# Side-chain chemistry at the interface between a minibinder and MraZ

This site on MraZ, a transcriptional regulator from Bacillota, posed a problem of mixed chemistry. Its helices and loops presented aliphatic and aromatic side chains among charged groups and exposed backbone, so a binder had to cover greasy surface without stranding polar atoms away from water. All structures and binding outcomes described here came from computation, and none was measured experimentally.

Target sequence: MTFKIRIGGAQQMARYTHSSDAKGRIFIPAKLREHLGSAVFVTRSLDLGYLAVYTETQFESVQQQIYQLPGTDPAARRLRREIVGEAVRCQLDSQGRISISDELWQSIDVTAGEEICLIDMGDTLEICGKAFYERQRQASLPITELDLSAYDVKGII

Starting minibinder, 93 residues: GLGDHIDLFKKIYKKSTPKQKRSINPLFRFFLKNIVRRHQWLLRYPKFRRFLRRYIRNQRRRFRNAPEDREEVEEQMDEIEELIEEQERRERQ

Folding the sequences together gives this model.
């Protein structure tokens, strides 16, 4: 069965700057709430320093694909642990907020009350510390000068 | 960064059976799309846009004659291509 990911019409990627509240809650943008249902899964992104927020349907798809990876391979075990094993199901409250655990915040070096960036990925949301986001943008020029062919992207692609 | 995650997928891919490789390609395309959305400022750099266009072209060619995967590949590649085109429109303004 082929999994399909659909994104509505072309959307301007929006970045939101917020503070998490003292209890680690964040507000989910209204445009995402309509498509999320009552709960989401929050876990670490594959990109270090970020959390990812998945719909239940998206997380089921990602989980299935990760479970198809060879179970004895150390890299596959790391993906299972970091994406699936650390995932937490969070319910949206009546105000459209989710409560993210201290453990997940600590995994991206964020403390309660700190400024964060919410990055609208279209049908998902990613979260990082604002200072981290700004540092990554300043350091990203070396990425654009890297020889990406050295990572055998053709073999993965 | 991006290179570390590509190395992780490369290691898994090399050890994978043909059936497992089919699962890795959709997962990598999904995560690459999300990485590009997260790092959209990188689209301001022509080298990065050229890399992505090469990737898109290769994916479309590789799956052109694989009907069970083709629709998903086209949708994912269209999403990345739309981001590139939006950046290029902004540069013309």
């Amino acid at each position: 069965m082929t999994f399909k990911i659909r994104i509505g019409g072309a959307q301007q990627m929006a970045r939101y700057t917020h503070s998490s509240d003292a209890k680690g809650r964040i507000f989910i943008p209204a445009k995402l709430r309509e498509h999320l249902g009552s709960a989401v899964f929050v876990t670490r992104s594959l990109d270090l320093g970020y959390l990812a927020v998945y719909t239940e349907t998206q997380f089921e798809s990602v989980q299935q694909q990760i479970y198809q990876l060879p179970g004895t391979d150390p890299a596959a075990r790391r993906l299972r642990r970091e994406i699936v094993g650390e995932a937490v199901r969070c319910q949206l409250d009546s105000q459209g907020r989710i409560s993210i655990s201290d453990e997940l915040w600590q995994s991206i070096d964020v403390t309660a009350g700190e400024e964060i960036c919410l990055i609208d990925m279209g049908d998902t949301l990613e979260i990082c510390g604002k200072a981290f986001y700004e540092r990554q943008r300043q350091a990203s020029l070396p990425i654009t000068e890297l020889d990406l062919s050295a990572y055998d992207v053709k073999g993965i692609i | 960064g991006l290179g570390d995650h590509i190395d992780l997928f490369k290691k898994i891919y090399k050890k994978s059976t043909p059936k497992q490789k089919r699962s890795i390609n959709p997962l990598f395309r999904f995560f690459l799309k999300n990485i590009v959305r997260r790092h959209q400022w990188l689209l301001r750099y022509p080298k990065f846009r050229r890399f992505l266009r090469r990737y898109i072209r290769n994916q479309r060619r590789r799956f052109r004659n694989a009907p069970e995967d083709r629709e998903e590949v086209e949708e994912q590649m269209d999403e990345i291509e739309e981001l590139i085109e939006e950046q290029e429109r902004r540069e013309r303004q």

Each candidate was made from, and compared with, the best design up to that point, called the template. Substitutions always refer to the binder.

## Positions across the binder's helices

Arginine 38 to valine, together with tyrosine 55 to aspartate, was predicted to bind worse. The pair removed a positive charge from helix 2 and replaced an aromatic ring in helix 4 with a short acid. Neither this candidate nor the starting design could be placed reliably on MraZ, so no particular contact explained the decline.

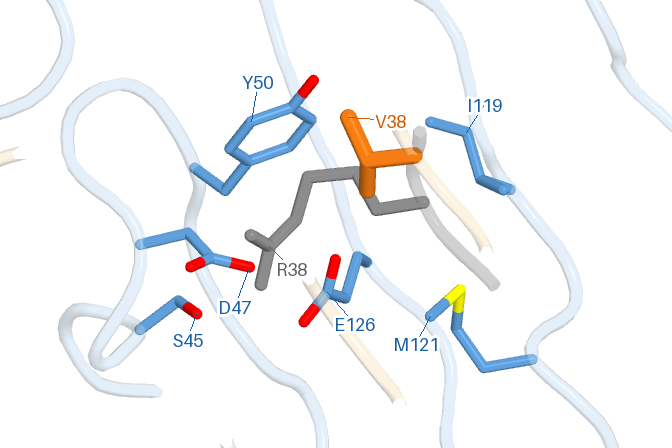
Arginine 38 to valine, with the old side chain in gray, the new one in orange and target residues including Asp47, Tyr50 and Glu126 in blue. Only one of the repeated predictions is pictured each time, with dashes for its possible hydrogen bonds; the discussion ignores those that don't recur across predictions.

Phenylalanine 30 to leucine with glutamate 75 to leucine left predicted affinity about the same. Helix 2 kept a hydrophobic side chain and helix 5 traded a charge for one, but the binding geometry remained uncertain.

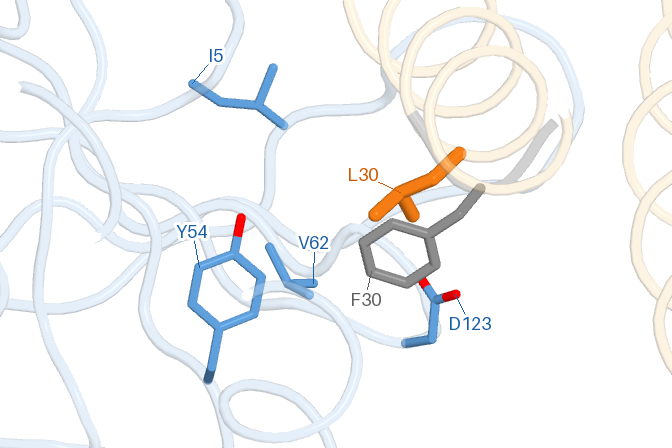
Phenylalanine 30 to leucine, shown with target Ile5, Tyr54, Val62 and Asp123.

The candidate combining isoleucine 12 to methionine and isoleucine 24 to leucine was inferior by the score. These substitutions, in helices 1 and 2, preserved hydrophobicity while removing a branch near the backbone. Shape may have mattered, but there was no dependable complex in which to check.

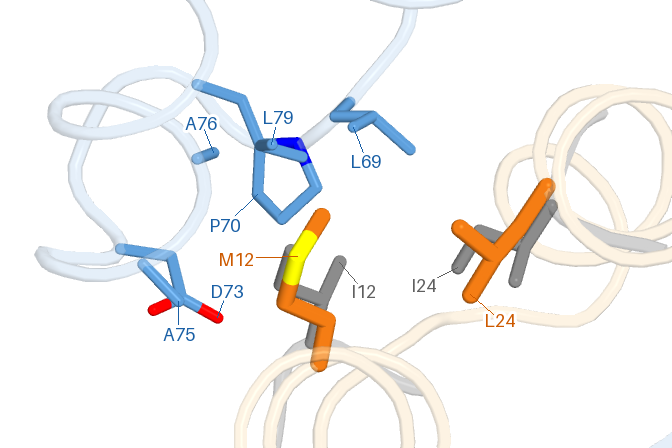
Isoleucine 12 to methionine and isoleucine 24 to leucine, with target residues including Leu69, Pro70 and Leu79.

Glutamate 75 to tyrosine made no appreciable difference to predicted binding. An aromatic ring at this helix 5 position, like the earlier leucine, left the binder without a defined place on the target.

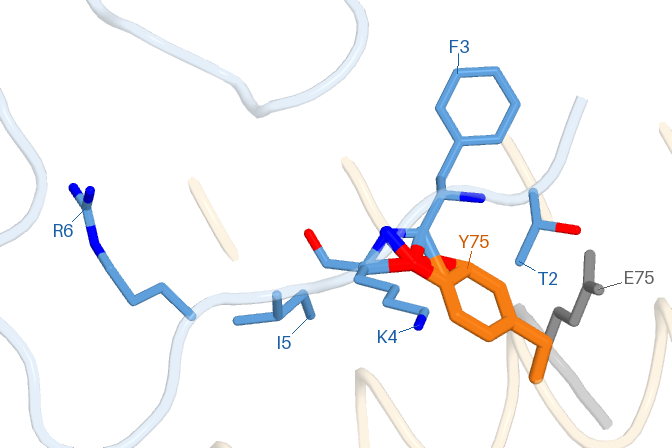
Glutamate 75 to tyrosine, alongside target residues Thr2 through Arg6.

Next door, glutamine 76 to leucine was expected to hurt binding. It exchanged a polar amide for hydrocarbon, but with the docking still unresolved, the cause was unclear.

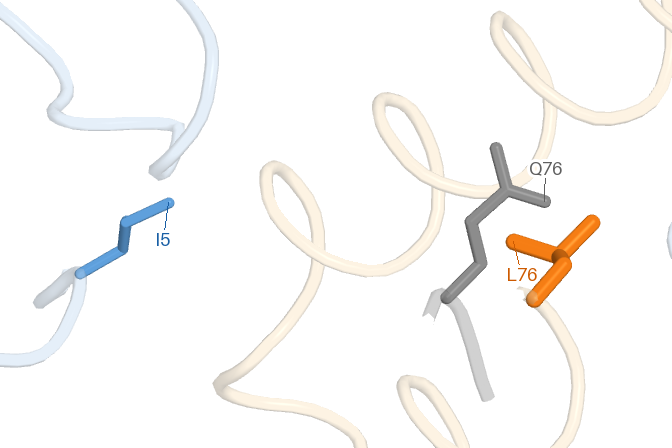
Glutamine 76 to leucine, drawn with target Ile5.

With leucine 8 to isoleucine and arginine 38 to tyrosine, predicted affinity was lower. Isoleucine generally suits a helix less well than leucine, and tyrosine lacks arginine's charge, though no trustworthy contacts were available to test either idea. The starting design remained the template.

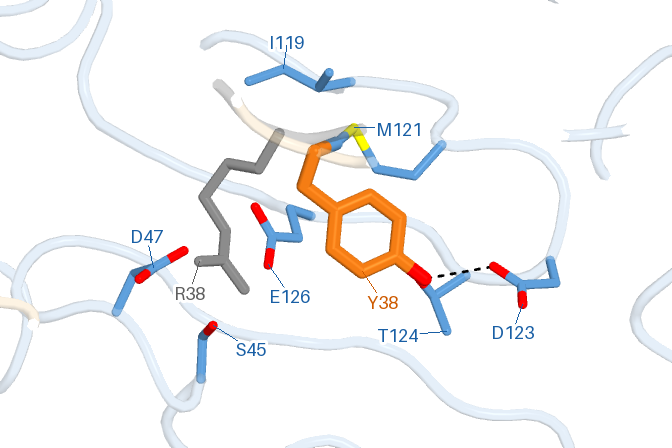
Arginine 38 to tyrosine, with target residues including Ser45, Asp47, Met121 and Glu126.

Lysine 11 to serine plus isoleucine 35 to tyrosine was predicted to bind far better. Where the template had no settled position, this candidate had a defined interface. The binder's Tyr35, in helix 2, lay against target Asp47, while its Ser11, in helix 1, only grazed target Asp73. Tyrosine offers a broad ring with a polar tip, which plausibly suited an acidic loop, but neither substitution was tested alone and the credit could not be divided. Both were carried forward in the new template.

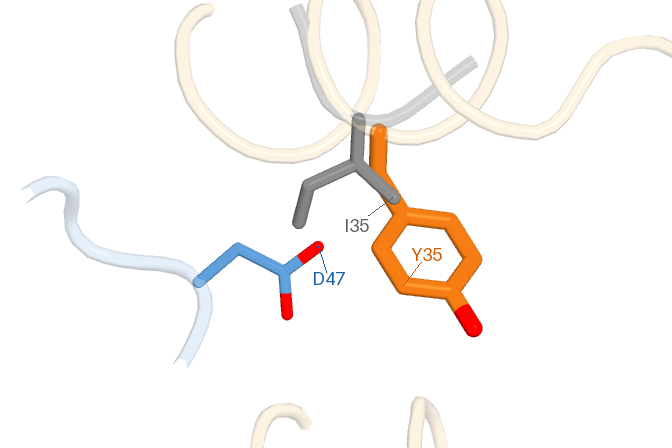
Isoleucine 35 to tyrosine, beside target Asp47.

## The target's C-terminal tail

Lysine 10 to isoleucine with glutamine 40 to methionine was less likely to bind, by the model. In helix 1, Lys10 had brushed target Ala150, Tyr151, Ile156 and Ile157, whereas isoleucine settled against Tyr151. In helix 3, Gln40 had rested on target Gln12, and methionine found no lasting partner. The whole binder also shifted: its His5 changed partners, its Ile6 left target Tyr151, and its Gln20 left target Pro70. That rearrangement may have outweighed the local gain in packing.

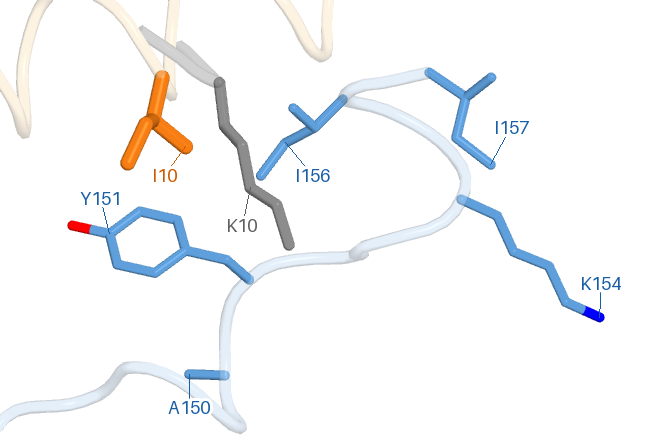
Lysine 10 to isoleucine, with target residues including Tyr151, Ile156 and Ile157.

Arginine 62 to lysine, in helix 4, was roughly level with the template by the score. Arginine had hydrogen-bonded to the backbone of target Gly155, while lysine merely skimmed target Ile157. Binder Leu42 and Tyr45 also lost their packing against target Ile143 and Thr144, respectively. The hydrogen bond seemed dispensable, at least with the charge preserved, and the template kept arginine.

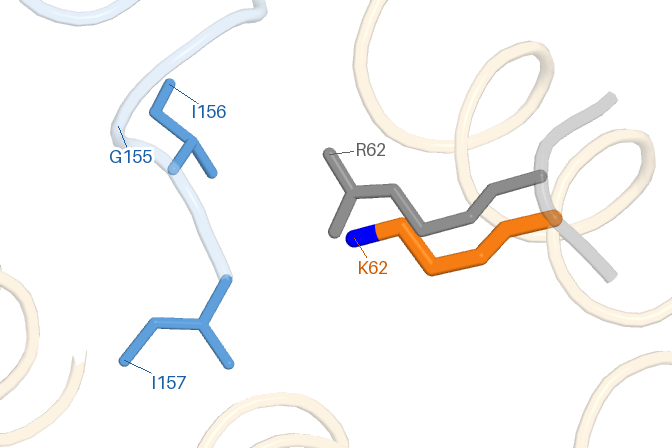
Arginine 62 to lysine, shown with target Gly155, Ile156 and Ile157.

## The target's helices and the Pro70 loop

Leucine 27 to serine was predicted to bind far worse. From helix 2, leucine had packed against target Ile66 and made a backbone hydrogen bond to target Gln65. With serine, the binder could no longer be positioned with confidence. Since serine has the same backbone groups, the likely cause was the loss of leucine's nonpolar bulk, which a small hydroxyl side chain could not replace against an isoleucine.

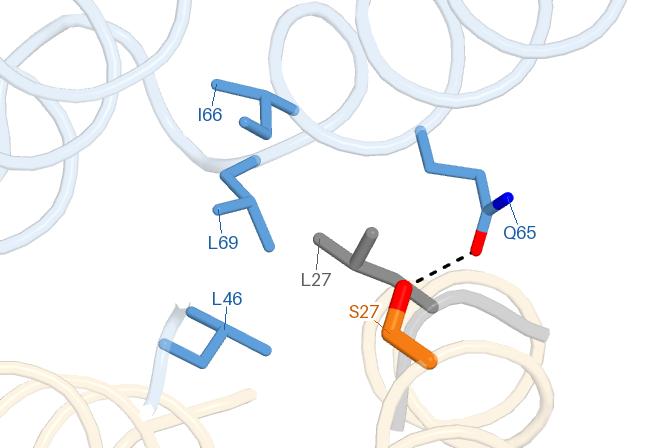
Leucine 27 to serine, among target Leu46, Gln65, Ile66 and Leu69.

Predicted affinity hardly moved for tryptophan 41 to aspartate, and the substitution was not kept. The indole in helix 3 had covered target Tyr133, Gln136 and Arg137, while aspartate made no consistent contact. Elsewhere, binder Phe51 moved from target Tyr151 to Val153, and binder Arg61 approached the like charge of target Lys154. The contacts did not explain why removing so large a ring cost so little.

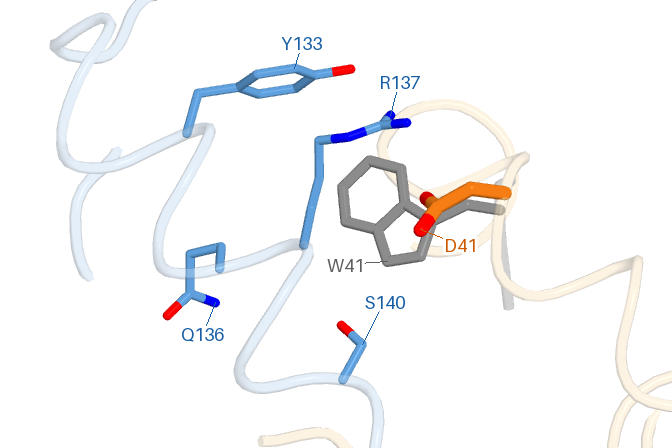
Tryptophan 41 to aspartate, with target Tyr133, Gln136, Arg137 and Ser140.

Serine 16 to valine, in the loop after helix 1, lowered predicted affinity. Serine had only just reached target Pro70, and valine pressed against it. However, binder Ile12 and Gln20 both lost that proline, and binder Leu42 lost target Ile143. The branched side chain may have gained its contact by displacing better-placed neighbors.

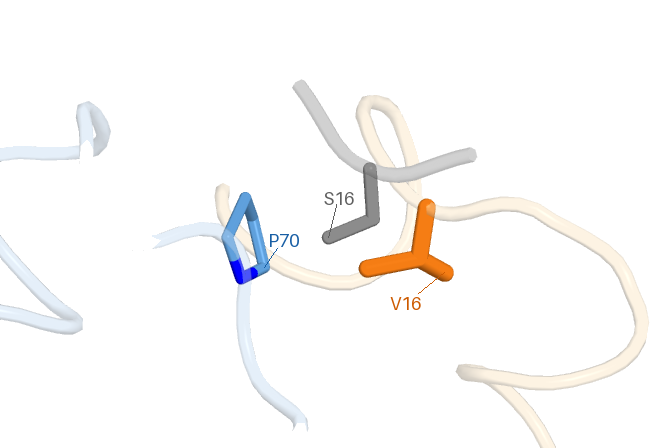
Serine 16 to valine, next to target Pro70.

The pairing of phenylalanine 30 to valine with arginine 54 to leucine was expected to hurt. Binder Phe30 had lain against target Tyr54 and Val62, contacts the shorter valine did not maintain. In helix 4, Arg54 had formed a salt bridge with target Asp152, whereas leucine made only glancing contact with target Val153. Binder Phe51 again switched from target Tyr151 to Val153. Either the lost aromatic packing or the lost charge pair, or both, could have been responsible.

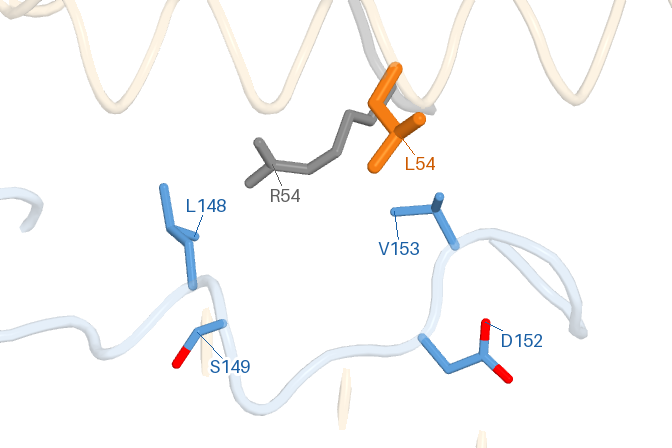
Arginine 54 to leucine, with target Leu148, Ser149, Asp152 and Val153.

## Around target Leu46, Gln65 and Tyr151

Histidine 5 to methionine, in helix 1, was predicted to bind better. Histidine had hydrogen-bonded to the backbone of target Leu46, and methionine packed against that residue instead. One helical turn away, binder Phe9 gained packing with target Leu46 and Leu79. The flexible, nonpolar side chain probably allowed a more continuous hydrophobic patch, worth more than the hydrogen bond it replaced. This candidate became the template.

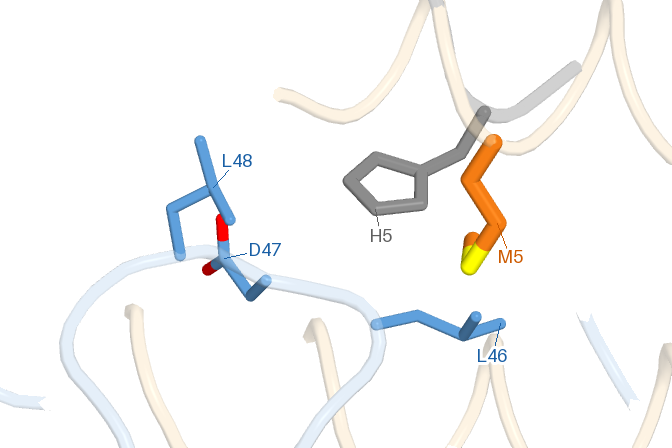
Histidine 5 to methionine, beside target Leu46, Asp47 and Leu48.

Predicted affinity was much higher with proline 26 to arginine. Both residues packed against target Gln65, and the contact changes lay elsewhere. Binder Ser23 gained a hydrogen bond to target Gln65, binder Gln20 gained one to the backbone of target Gln68, and binder Leu8 met target Arg78. In exchange, binder Ile12 left target Leu69, binder Phe30 left target Thr124, and binder Lys33 lost its salt bridge to target Asp123. Proline lacks a backbone amide hydrogen and constrains a helix, so its removal may have let helix 2 sit more favorably, although a role for arginine's charge was not excluded. Arg26 was carried into the template.

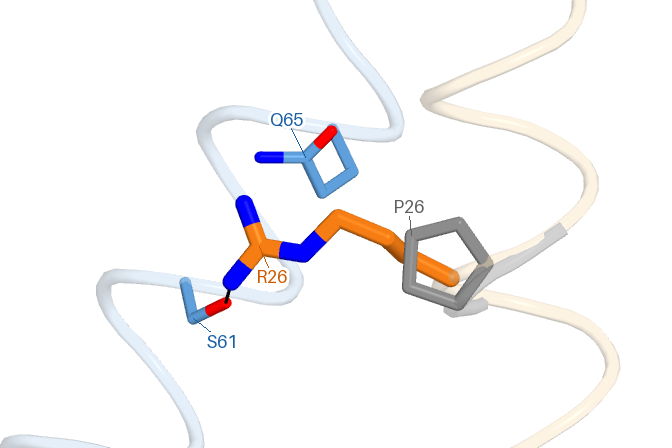
Proline 26 to arginine, shown with target Ser61 and Gln65.

Aspartate 7 to leucine, in helix 1, was about as likely to bind as the template, by the model. Aspartate had made marginal contact with target Tyr151, and leucine packed against it. Although leucine is a reasonable partner for an aromatic residue, the added contact brought no evident benefit, and aspartate stayed.

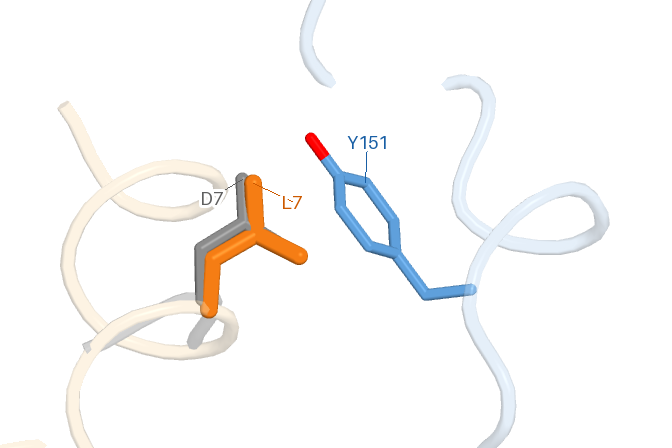
Aspartate 7 to leucine, beside target Tyr151.

## The interface as a whole

The best design overall carried histidine 5 to methionine, lysine 11 to serine, proline 26 to arginine and isoleucine 35 to tyrosine. It was predicted to bind far better than the start, with a confidently modelled interface.

Its sequence: GLGDMIDLFKSIYKKSTPKQKRSINRLFRFFLKNYVRRHQWLLRYPKFRRFLRRYIRNQRRRFRNAPEDREEVEEQMDEIEELIEEQERRERQ

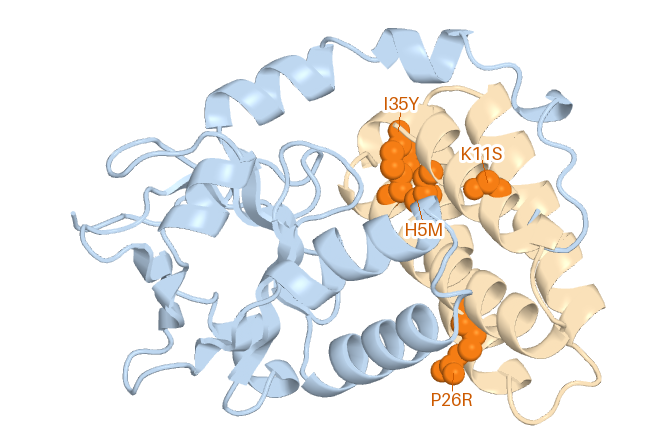
The whole final complex, with MraZ in pale blue, the binder in pale orange and the side chains that differ from the start as orange spheres.

The predictions favored a hydrophobic face on binder helices 1 and 2. Met5 and Phe9 covered target Leu46, while binder Leu27 lay against target Val62, Gln65, Ile66 and Leu69, with binder Phe30 alongside. Single substitutions gave the clearest support for nonpolar bulk at position 27, methionine over histidine at 5, and arginine over proline at 26. Tyr35 and Ser11 were supported only as a pair.

Around that face, the modelled complex placed polar partners. Binder Arg38 formed salt bridges with target Asp47 and Glu126, consistent with the lower predicted affinity of both candidates that replaced it, though each carried another substitution. Binder Asn25, Asn58, Gln59 and Arg62 hydrogen-bonded to the backbone of the target's tail, and binder Phe28, Phe51 and Tyr55 gathered around target Ile157. The substitutions tried at positions 7, 41, 62 and 75 appeared to matter little.

The predictions argued against a small polar residue at 27, against valine in the loop at 16, and against giving up the ring at 30 and the charge at 54 together. They favored added hydrophobicity where it drew neighboring side chains onto the target, as at position 5, and disfavored it where the neighbors lost their contacts.